The target is 5-carboxymethyl-2-hydroxymuconate Delta-isomerase, and the binder is a nanobody.

Target sequence: MQRDEALSAFFRLERNVMPHFIIEYSANLEEKIDFQPMFKAFHDYVISTGQFPIGGVRSRAIRLDHFRVADGREEFSLLNLNLKIGHGRSQELKQEVAENVFKILCDFMAPITDTSYCQISFELTELDPVLKFNKNNIHPLFK

Starting nanobody, numbered sequentially along the chain: QVQLVESGGGLVQPGRSLRLSCAASGYPIIYVNMAWYRQAPGKQRELVASITINDKTNYADSVKGRFTISRDNGKNTVYLQMNSLKPEDTAVYYCNVAGLDYWGQGTQVTVSS

Folding the sequences together gives this model.
Amino acid sequence: MQRDEALSAFFRLERNVMPHFIIEYSANLEEKIDFQPMFKAFHDYVISTGQFPIGGVRSRAIRLDHFRVADGREEFSLLNLNLKIGHGRSQELKQEVAENVFKILCDFMAPITDTSYCQISFELTELDPVLKFNKNNIHPLFK
Amino acid sequence: QVQLVESGGGLVQPGRSLRLSCAASGYPIIYVNMAWYRQAPGKQRELVASITINDKTNYADSVKGRFTISRDNGKNTVYLQMNSLKPEDTAVYYCNVAGLDYWGQGTQVTVSS
């Protein structure tokens, strides 16, 4: 009984605090992107939907030292965003969030795409409904 | 320093109109959903209207058809046009980034003869 309640509360917190914004970017974009304002915009947006508690939202960027774009010209670059969220949200919410996050991403990348060549891609994925685990001692700092 | 400053409140007679403004400073509203809330004395704060970054709006049933939320991203400002005001609209009105816990002083709206 108590163990089932603790597991239920743990999983409920996990569902409510799971958004990951994960950027992979080609190394030739290093120093051209100001990630903190971009991450802040992603976080503020999803929180403002009322569907993603602030204590669970997290972002990271991963530099790709080995990459090839199209025919391999050195001036070509790429950036991919993957937004991972917990399972169970409506298709309508997912569609709206995905479209708006992509719009925000493209706006932040416009200085680069206006002056150089960059493939930008985005996908929203759902975490496994069962095989996902999370221990988050940050979320309780926010009510 | 993030600040939301509400203005445009006042004392008005029933049936009249007011336009509330919410100026945001240090916080760009272009990428966030915005909302107006109100709190009457002795009552809980309630959602009045919301607007998404795509300009989709939602209203409390008590204000539908009378209130209109809008925003001007260039001025970093959100508006609430309040028409056909009733005594029950008397409250302090607050703007907010929906889901974030930023609250200013609000602006008092009083509707009475």

Everything said here about structure or binding was computed, not measured.

## Mutant 1

The starting nanobody was the first baseline, and this mutant carried two substitutions, Asn33Lys and Gly99Asp. In the baseline, the binder's Asn33 sat in CDR1, packing against the target's Ser48 and hydrogen-bonding to it through its own backbone. Gly99, in CDR3, only grazed the target's Ile47.

The predicted affinity flag read down, and by a large margin, so the baseline stayed. The model gave no reliable placement for either new side chain. One plausible reason is that a long, charged lysine fitted poorly where a compact asparagine had been, but the pair was never separated.

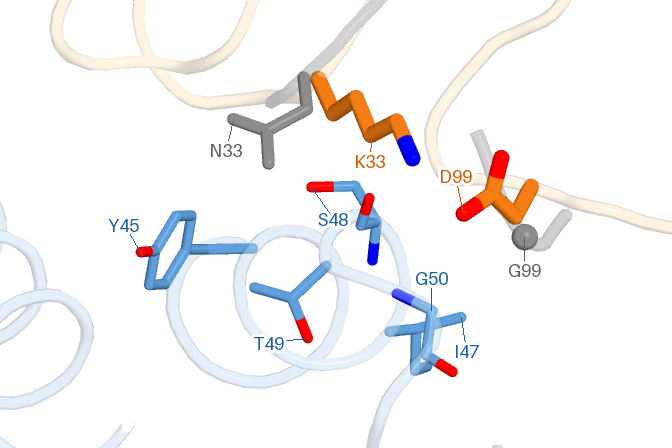
Close-up of Asn33Lys and Gly99Asp laid onto the earlier design's pose, near the target's Tyr45, Ile47, Ser48, Thr49 and Gly50; the old side chains are gray, the new ones orange and the target's residues blue. In every panel, a dashed line is a polar contact in that particular model; a bond that most other predictions lack is treated as absent in the text.

## Mutant 2

Next came Ile30Arg in CDR1 and Ala98Met in CDR3. Ile30 had no lasting contact with the target, while Ala98 rested against the target's Ser48.

Should the binder carry both, its affinity was predicted to hold steady, and the baseline was kept. Arg30 found no stable partner either, and Met98 still sat against Ser48. The binder's Tyr27 picked up packing on the target's Lys40, with no predicted benefit. Little had changed at the interface, which probably explains the result.

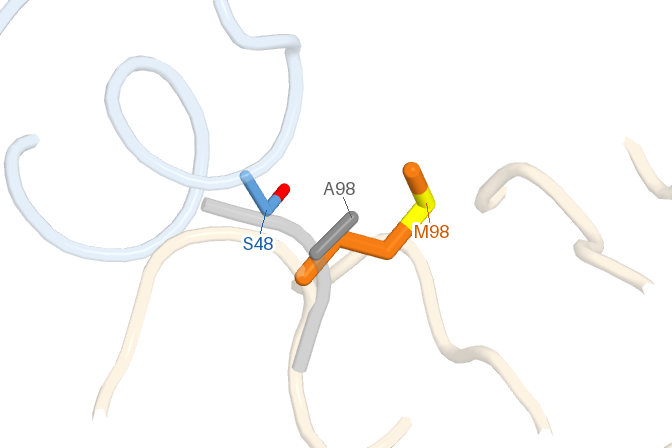
Close-up of Ala98Met beside the target's Ser48.

## Mutant 3

Asp55Gly, in CDR2, was combined with Ala98Gln. Asp55 made no steady contact with the target, and Ala98 was again the residue against Ser48.

Our model estimated that this pair boosted binding, and the mutant became the new baseline. Gly55 was as free of contacts as Asp55 had been, and Gln98 met the target's Ile47 and Ser48 only lightly. The gains appeared at neighbors: the binder's Leu100 now packed on the target's Asp44, and its Tyr102 hydrogen-bonded to Lys40. Those additions may account for the improvement, but the contacts don't show which substitution brought them.

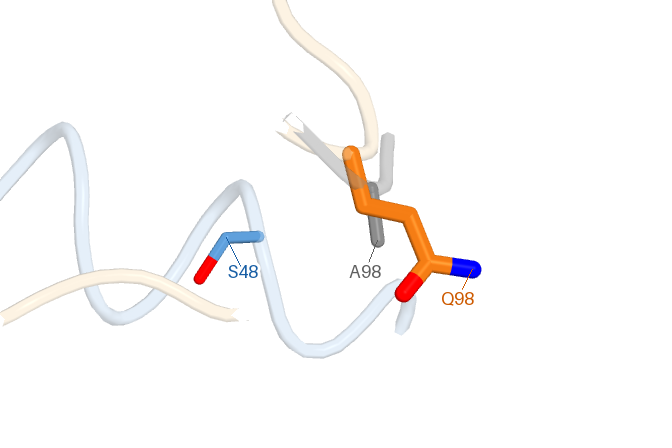
Close-up of Ala98Gln beside the target's Ser48.

## Mutant 4

Two adjacent CDR3 residues changed together: Gln98Ala, which restored the original alanine, and Gly99Phe. Both old residues had only slight contact with the target, Gln98 at Ile47 and Ser48, Gly99 at Ile47.

With both introduced, the complex was predicted to be tighter, and this mutant became the baseline. Ala98 packed on Ser48 again, while Phe99 covered the target's Ile47, Ser48, Thr49 and Gly50. The binder also settled into a somewhat different pose. A large aromatic ring offers far more surface than glycine, which likely helped, though the two changes were not tested apart.

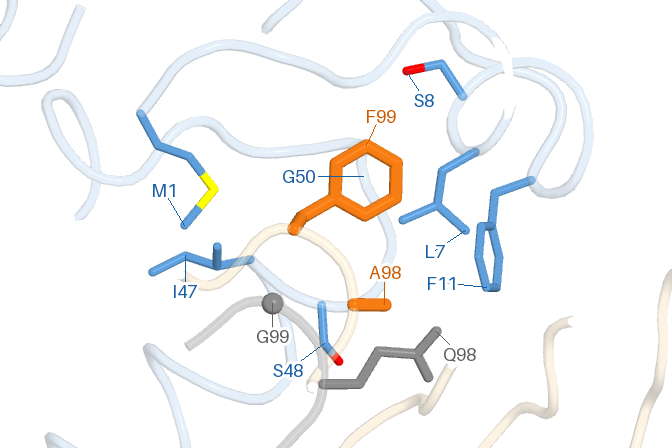
Close-up of Gly99Phe and Gln98Ala near the target's Met1, Leu7, Ser8, Phe11, Ile47, Ser48 and Gly50.

## Mutant 5

Here Tyr31Arg in CDR1 joined Phe99Leu in CDR3. Tyr31 packed on the target's Ile104, Asp107 and Phe108 and hydrogen-bonded to Asp107. Phe99 was the ring lying over Ile47 through Gly50.

The pair was likely a setback, and a large one by prediction; the baseline remained. Neither new residue could be placed with confidence. Both substitutions removed an aromatic ring from a well-packed spot, which may be the common thread.

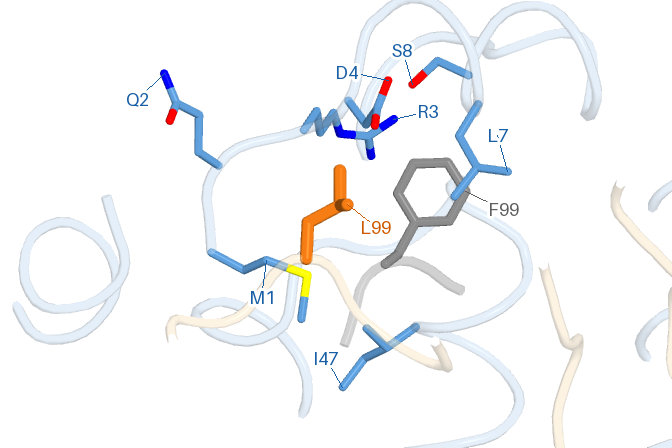
Close-up of Phe99Leu laid onto the earlier design's pose, near the target's Met1, Gln2, Arg3, Asp4, Leu7, Ser8 and Ile47.

## Mutant 6

Both substitutions fell in or beside CDR2: Thr52Leu and Asn58Phe. Thr52 had a faint contact with the target's Glu96, and Asn58 had none that lasted.

Predicted affinity, with the baseline as reference, decreased greatly, and the baseline was retained. Neither Leu52 nor Phe58 gained a steady contact, and the pose moved. Two polar links vanished with it: the binder's Asn54 lost its hydrogen bond to the target's Asn100, and Lys56 its salt bridge with Glu96. Bulky greasy side chains with nothing to pack on may have disturbed this polar edge.

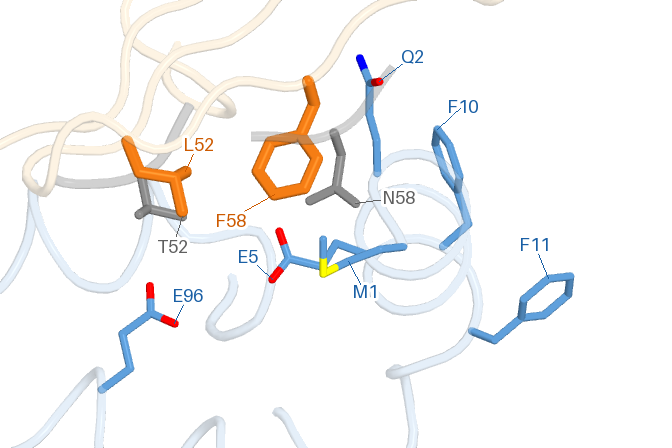
Close-up of Asn58Phe and Thr52Leu near the target's Met1, Gln2, Glu5, Phe10, Phe11 and Glu96.

## Mutant 7

Ile29Leu, in CDR1, was paired with Asn58Lys. Neither old residue held a steady contact with the target.

The predicted affinity flag read up, and the mutant was carried forward as the baseline. Leu29 and Lys58 made no lasting contacts of their own. The one recorded gain was the binder's Tyr27 packing on the target's Lys40. That contact had appeared before without a predicted benefit, so it hardly explains the gain, and the cause stays open.

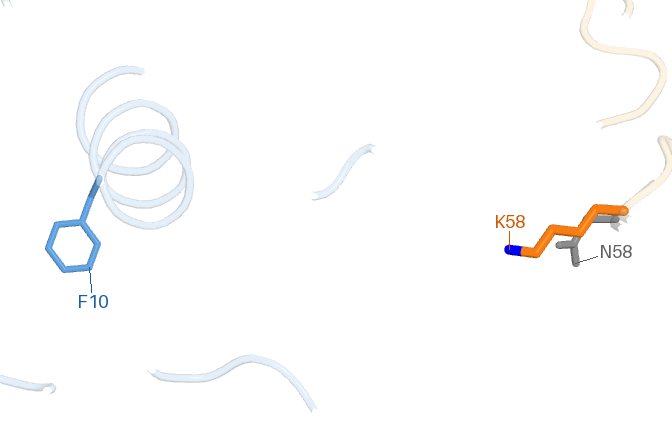
Close-up of Asn58Lys near the target's Phe10.

## Mutant 8

This mutant had Lys56Arg in CDR2 and Leu100Ile in CDR3. Lys56 formed a salt bridge with the target's Glu96, and Leu100 packed on Asp44 and Ile47.

Should the binder carry these two, its affinity was predicted to fall a long way, so the baseline stood. Arg56 preserved the salt bridge. Ile100 kept Ile47 but lost Asp44. That lost packing may have mattered, since the charge pairing survived, but the contacts alone don't account for so large a drop.

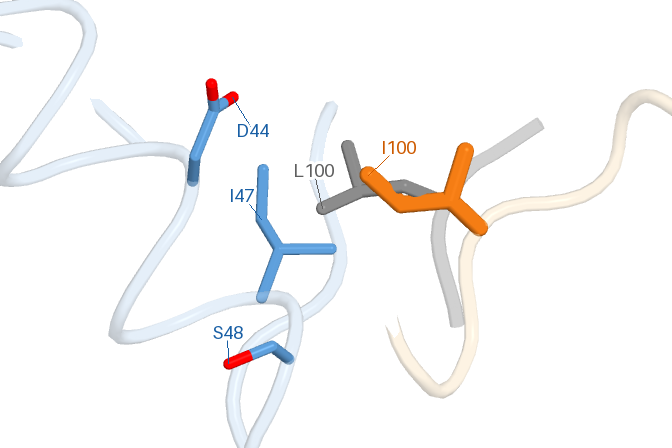
Close-up of Leu100Ile near the target's Asp44, Ile47 and Ser48.

## Mutant 9

Val97Arg and Leu100Ser, both in CDR3, came together. Val97 brushed the target's Ser48, and Leu100 packed on Asp44 and Ile47.

Our model estimated that the two diminished binding severely, and the baseline was unchanged. Arg97 made a salt bridge with the target's Asp44 but also sat close to Lys40, a like charge. Ser100 touched nothing steadily. The pose shifted, and the binder's Ala98 and Phe99 lost their packing on Ser48, as Phe99 did on Ile47. One new salt bridge probably couldn't repay that much lost nonpolar contact.

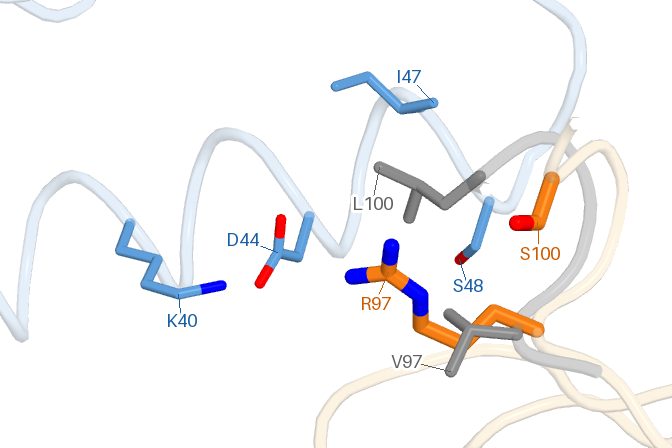
Close-up of Leu100Ser and Val97Arg near the target's Lys40, Asp44, Ile47 and Ser48.

## Mutant 10

Two small residues became serine: Val32Ser in CDR1 and Ala98Ser in CDR3. Val32 packed on the target's Asp44, Ala98 on Ser48.

With both in place, the complex was predicted to be much weaker, and the baseline held. Ser98 still packed on Ser48. Ser32 had only light contact with Asp44, Tyr45 and Ser48, and the binder's Tyr27 and Tyr31 lost their packing on Lys40 and Asp107. Replacing valine's nonpolar surface with a smaller polar group may have loosened this patch.

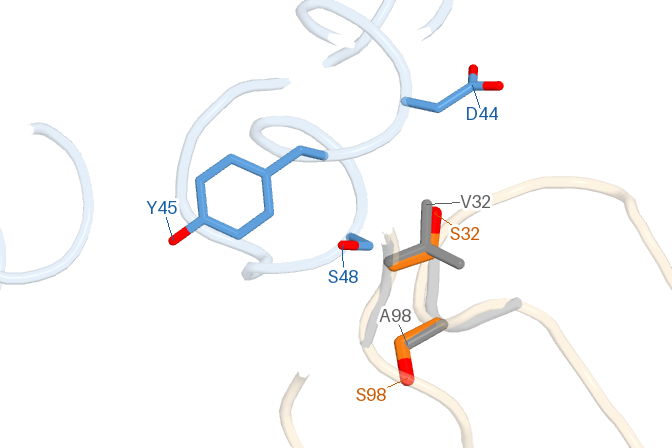
Close-up of Val32Ser and Ala98Ser near the target's Asp44, Tyr45 and Ser48.

## Mutant 11

Tyr27Gln in CDR1 accompanied Phe99Ser in CDR3. Tyr27 packed on the target's Lys40 and Asp44 and hydrogen-bonded to Asp44; Phe99 spanned Ile47 to Gly50.

The pair was likely a serious setback, according to the prediction, and the baseline stayed. Gln27 kept only Lys40. Ser99 packed on Ile47 and hydrogen-bonded to its backbone, but the rest of the ring's coverage was gone. In the shifted pose, the binder's Val32 and Val97 gained packing on Ser48, while Lys56 lost its salt bridge with Glu96. Losing two aromatic side chains likely outweighed the gains.

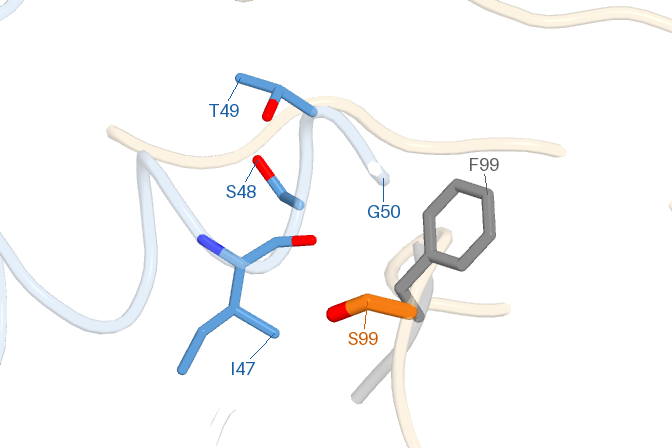
Close-up of Phe99Ser near the target's Ile47, Ser48, Thr49 and Gly50.

## Mutant 12

Neighboring parts of CDR1 changed: Tyr27Leu and Val32Asp. Both old residues packed on the target's Asp44, and Tyr27 also hydrogen-bonded to it.

Predicted affinity relative to the baseline decreased greatly, and the baseline was kept. No trustworthy placement emerged for either residue. Leucine cannot make tyrosine's side-chain hydrogen bond, and an aspartate near the target's Asp44 would probably meet like-charge repulsion.

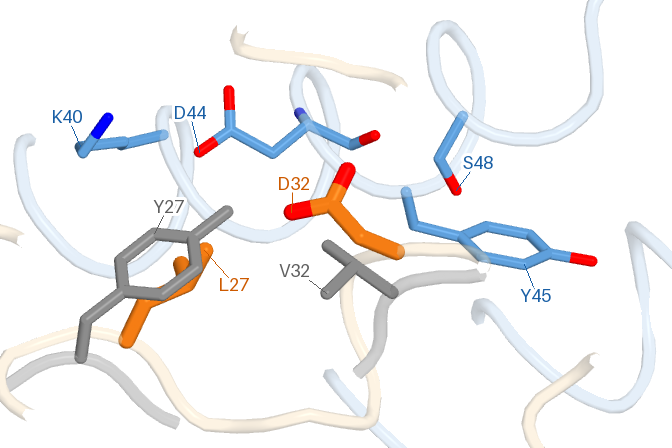
Close-up of Tyr27Leu and Val32Asp laid onto the earlier design's pose, near the target's Lys40, Asp44, Tyr45 and Ser48.

## Mutant 13

Val32Pro was joined by Thr52Met. Val32 packed on the target's Asp44, and Thr52 lightly met Glu96.

The predicted affinity flag read far down, leaving the baseline in place. The model could not settle either new residue. Proline restricts the backbone, which may have upset CDR1, though methionine's share is unknown.

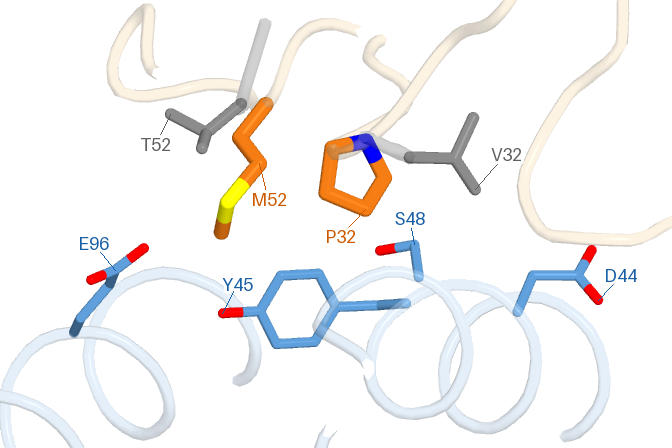
Close-up of Val32Pro and Thr52Met near the target's Asp44, Tyr45, Ser48 and Glu96.

## Mutant 14

Two larger rings went in: Asn33Tyr and Leu100Phe. Asn33 packed on the target's Ser48 and hydrogen-bonded with it through both backbone and side chain. Leu100 packed on Asp44 and Ile47.

Should the binder carry this pair, its affinity was predicted to fall sharply, and the baseline remained. Yet Tyr33 packed on Tyr45, Ser48 and Thr49 and hydrogen-bonded to Glu96, and Phe100 kept both of leucine's contacts. Elsewhere, the shifted pose cost the binder's Lys56 its salt bridge with Glu96, Tyr102 its hydrogen bond to Lys40, and Phe99 its packing on Ile47. The added bulk probably displaced more than it supplied.

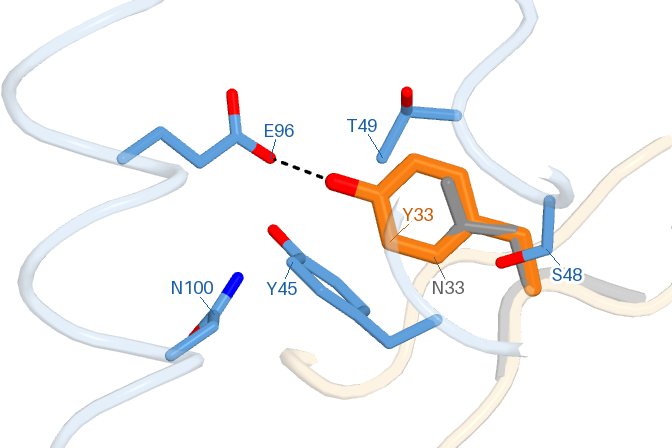
Close-up of Asn33Tyr near the target's Tyr45, Ser48, Thr49, Glu96 and Asn100.

## Mutant 15

Tyr27Phe and Tyr102Phe each removed a single hydroxyl. Tyr27 hydrogen-bonded to the target's Asp44 and packed on it and Lys40; Tyr102 hydrogen-bonded to Lys40.

Our model estimated that these changes diminished binding by a wide margin, so the baseline stood. Phe27 grazed Lys40, and Phe102 had no steady contact. The pose shifted, Leu100 lost Asp44 and Ile47, and Phe99 lost Ser48. Both rings remained, so the missing hydroxyls and their hydrogen bonds are the likely reason.

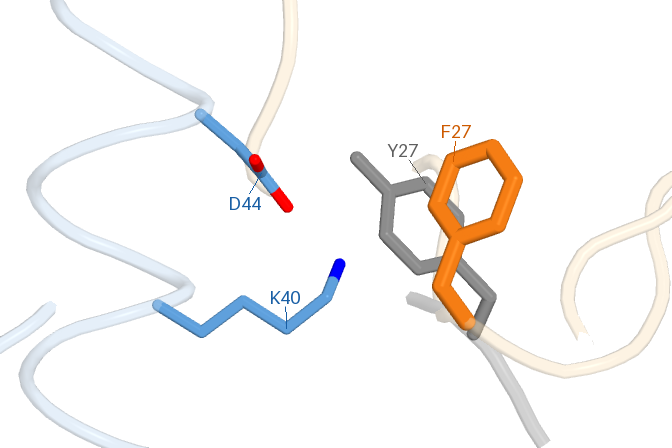
Close-up of Tyr27Phe near the target's Lys40 and Asp44.

## Mutant 16

Val32Leu came with Asn54Pro in CDR2. Val32 packed on the target's Asp44, and Asn54 hydrogen-bonded to Asn100.

With both introduced, the complex was predicted to be far weaker, and the baseline was retained. Neither residue had a dependable position. Proline has no side-chain group to replace asparagine's hydrogen bond, a likely part of the loss; leucine's part is unclear.

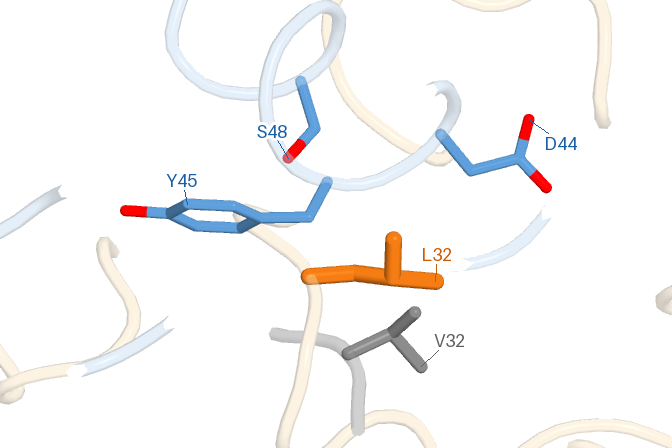
Close-up of Val32Leu near the target's Asp44, Tyr45 and Ser48.

## Mutant 17

Val32Ser returned, this time with Ile53Asp in CDR2. Val32 packed on the target's Asp44, and Ile53 on Tyr45 and Asn100.

The pair was likely a major setback in the model's view, and the baseline did not change. Again, the new residues could not be placed reliably. Both substitutions swapped nonpolar packing for polarity, with a full charge at position 53, which plausibly suited this surface badly.

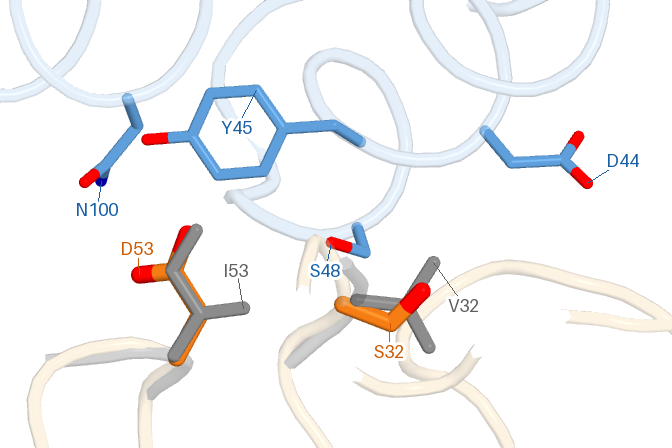
Close-up of Ile53Asp and Val32Ser laid onto the earlier design's pose, near the target's Asp44, Tyr45, Ser48 and Asn100.

## Mutant 18

Asn54His was combined with Phe99Leu, seen earlier beside a different partner. Asn54 hydrogen-bonded to the target's Asn100, and Phe99 packed across Ile47, Ser48, Thr49 and Gly50.

Predicted affinity, measured against the baseline, decreased greatly, and the baseline was kept. The model offered no firm pose for His54 or Leu99. Loss of the aromatic ring is again a reasonable suspect, but histidine's effect can't be separated from it.

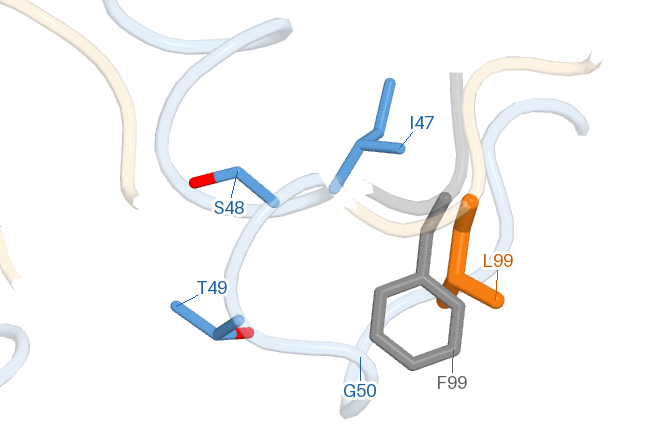
Close-up of Phe99Leu near the target's Ile47, Ser48, Thr49 and Gly50.

## What this target wants

The best design overall was the mutant with Ile29Leu and Asn58Lys, built on the earlier gains. Its binding was predicted to be far better than the starting nanobody's, and its modelled interface was confident.

Final nanobody: QVQLVESGGGLVQPGRSLRLSCAASGYPLIYVNMAWYRQAPGKQRELVASITINGKTKYADSVKGRFTISRDNGKNTVYLQMNSLKPEDTAVYYCNVAFLDYWGQGTQVTVSS

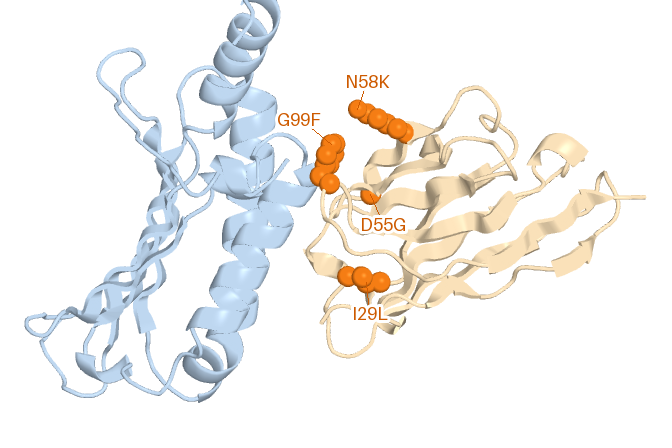
The whole final complex, with the target in pale blue, the binder in pale orange and the side chains that differ from the start as orange spheres.

The predictions favor a nonpolar center with polar contacts around it. In CDR3, they favor phenylalanine at 99 over the target's Ile47 to Gly50, and leucine at 100 against Asp44 and Ile47. Leucine and serine at 99, and isoleucine, serine and phenylalanine at 100, all appeared in mutants predicted to be far worse. Position 98 lies against Ser48 and seems more tolerant, with alanine in the best design.

In CDR1, tyrosines suit positions 27 and 31, where a ring can pack while its hydroxyl reaches an acidic residue, Asp44 or Asp107. Valine at 32 and compact asparagine at 33 were also favored; every replacement tried at either position came with a large predicted loss.

In CDR2, isoleucine at 53 packs on Tyr45 and Asn100, asparagine at 54 hydrogen-bonds to Asn100, and a positive charge at 56 pairs with Glu96. Tyr102, in CDR3, adds a hydrogen bond to Lys40.

What to avoid, on these predictions, is stripping rings or hydroxyls from the tyrosines, putting negative charge near Asp44, and crowding position 33. Every mutant carried two substitutions, so these are leanings for each position, not isolated effects. The benefits seen alongside Asp55Gly, Ile29Leu and Asn58Lys remain unexplained by direct contacts.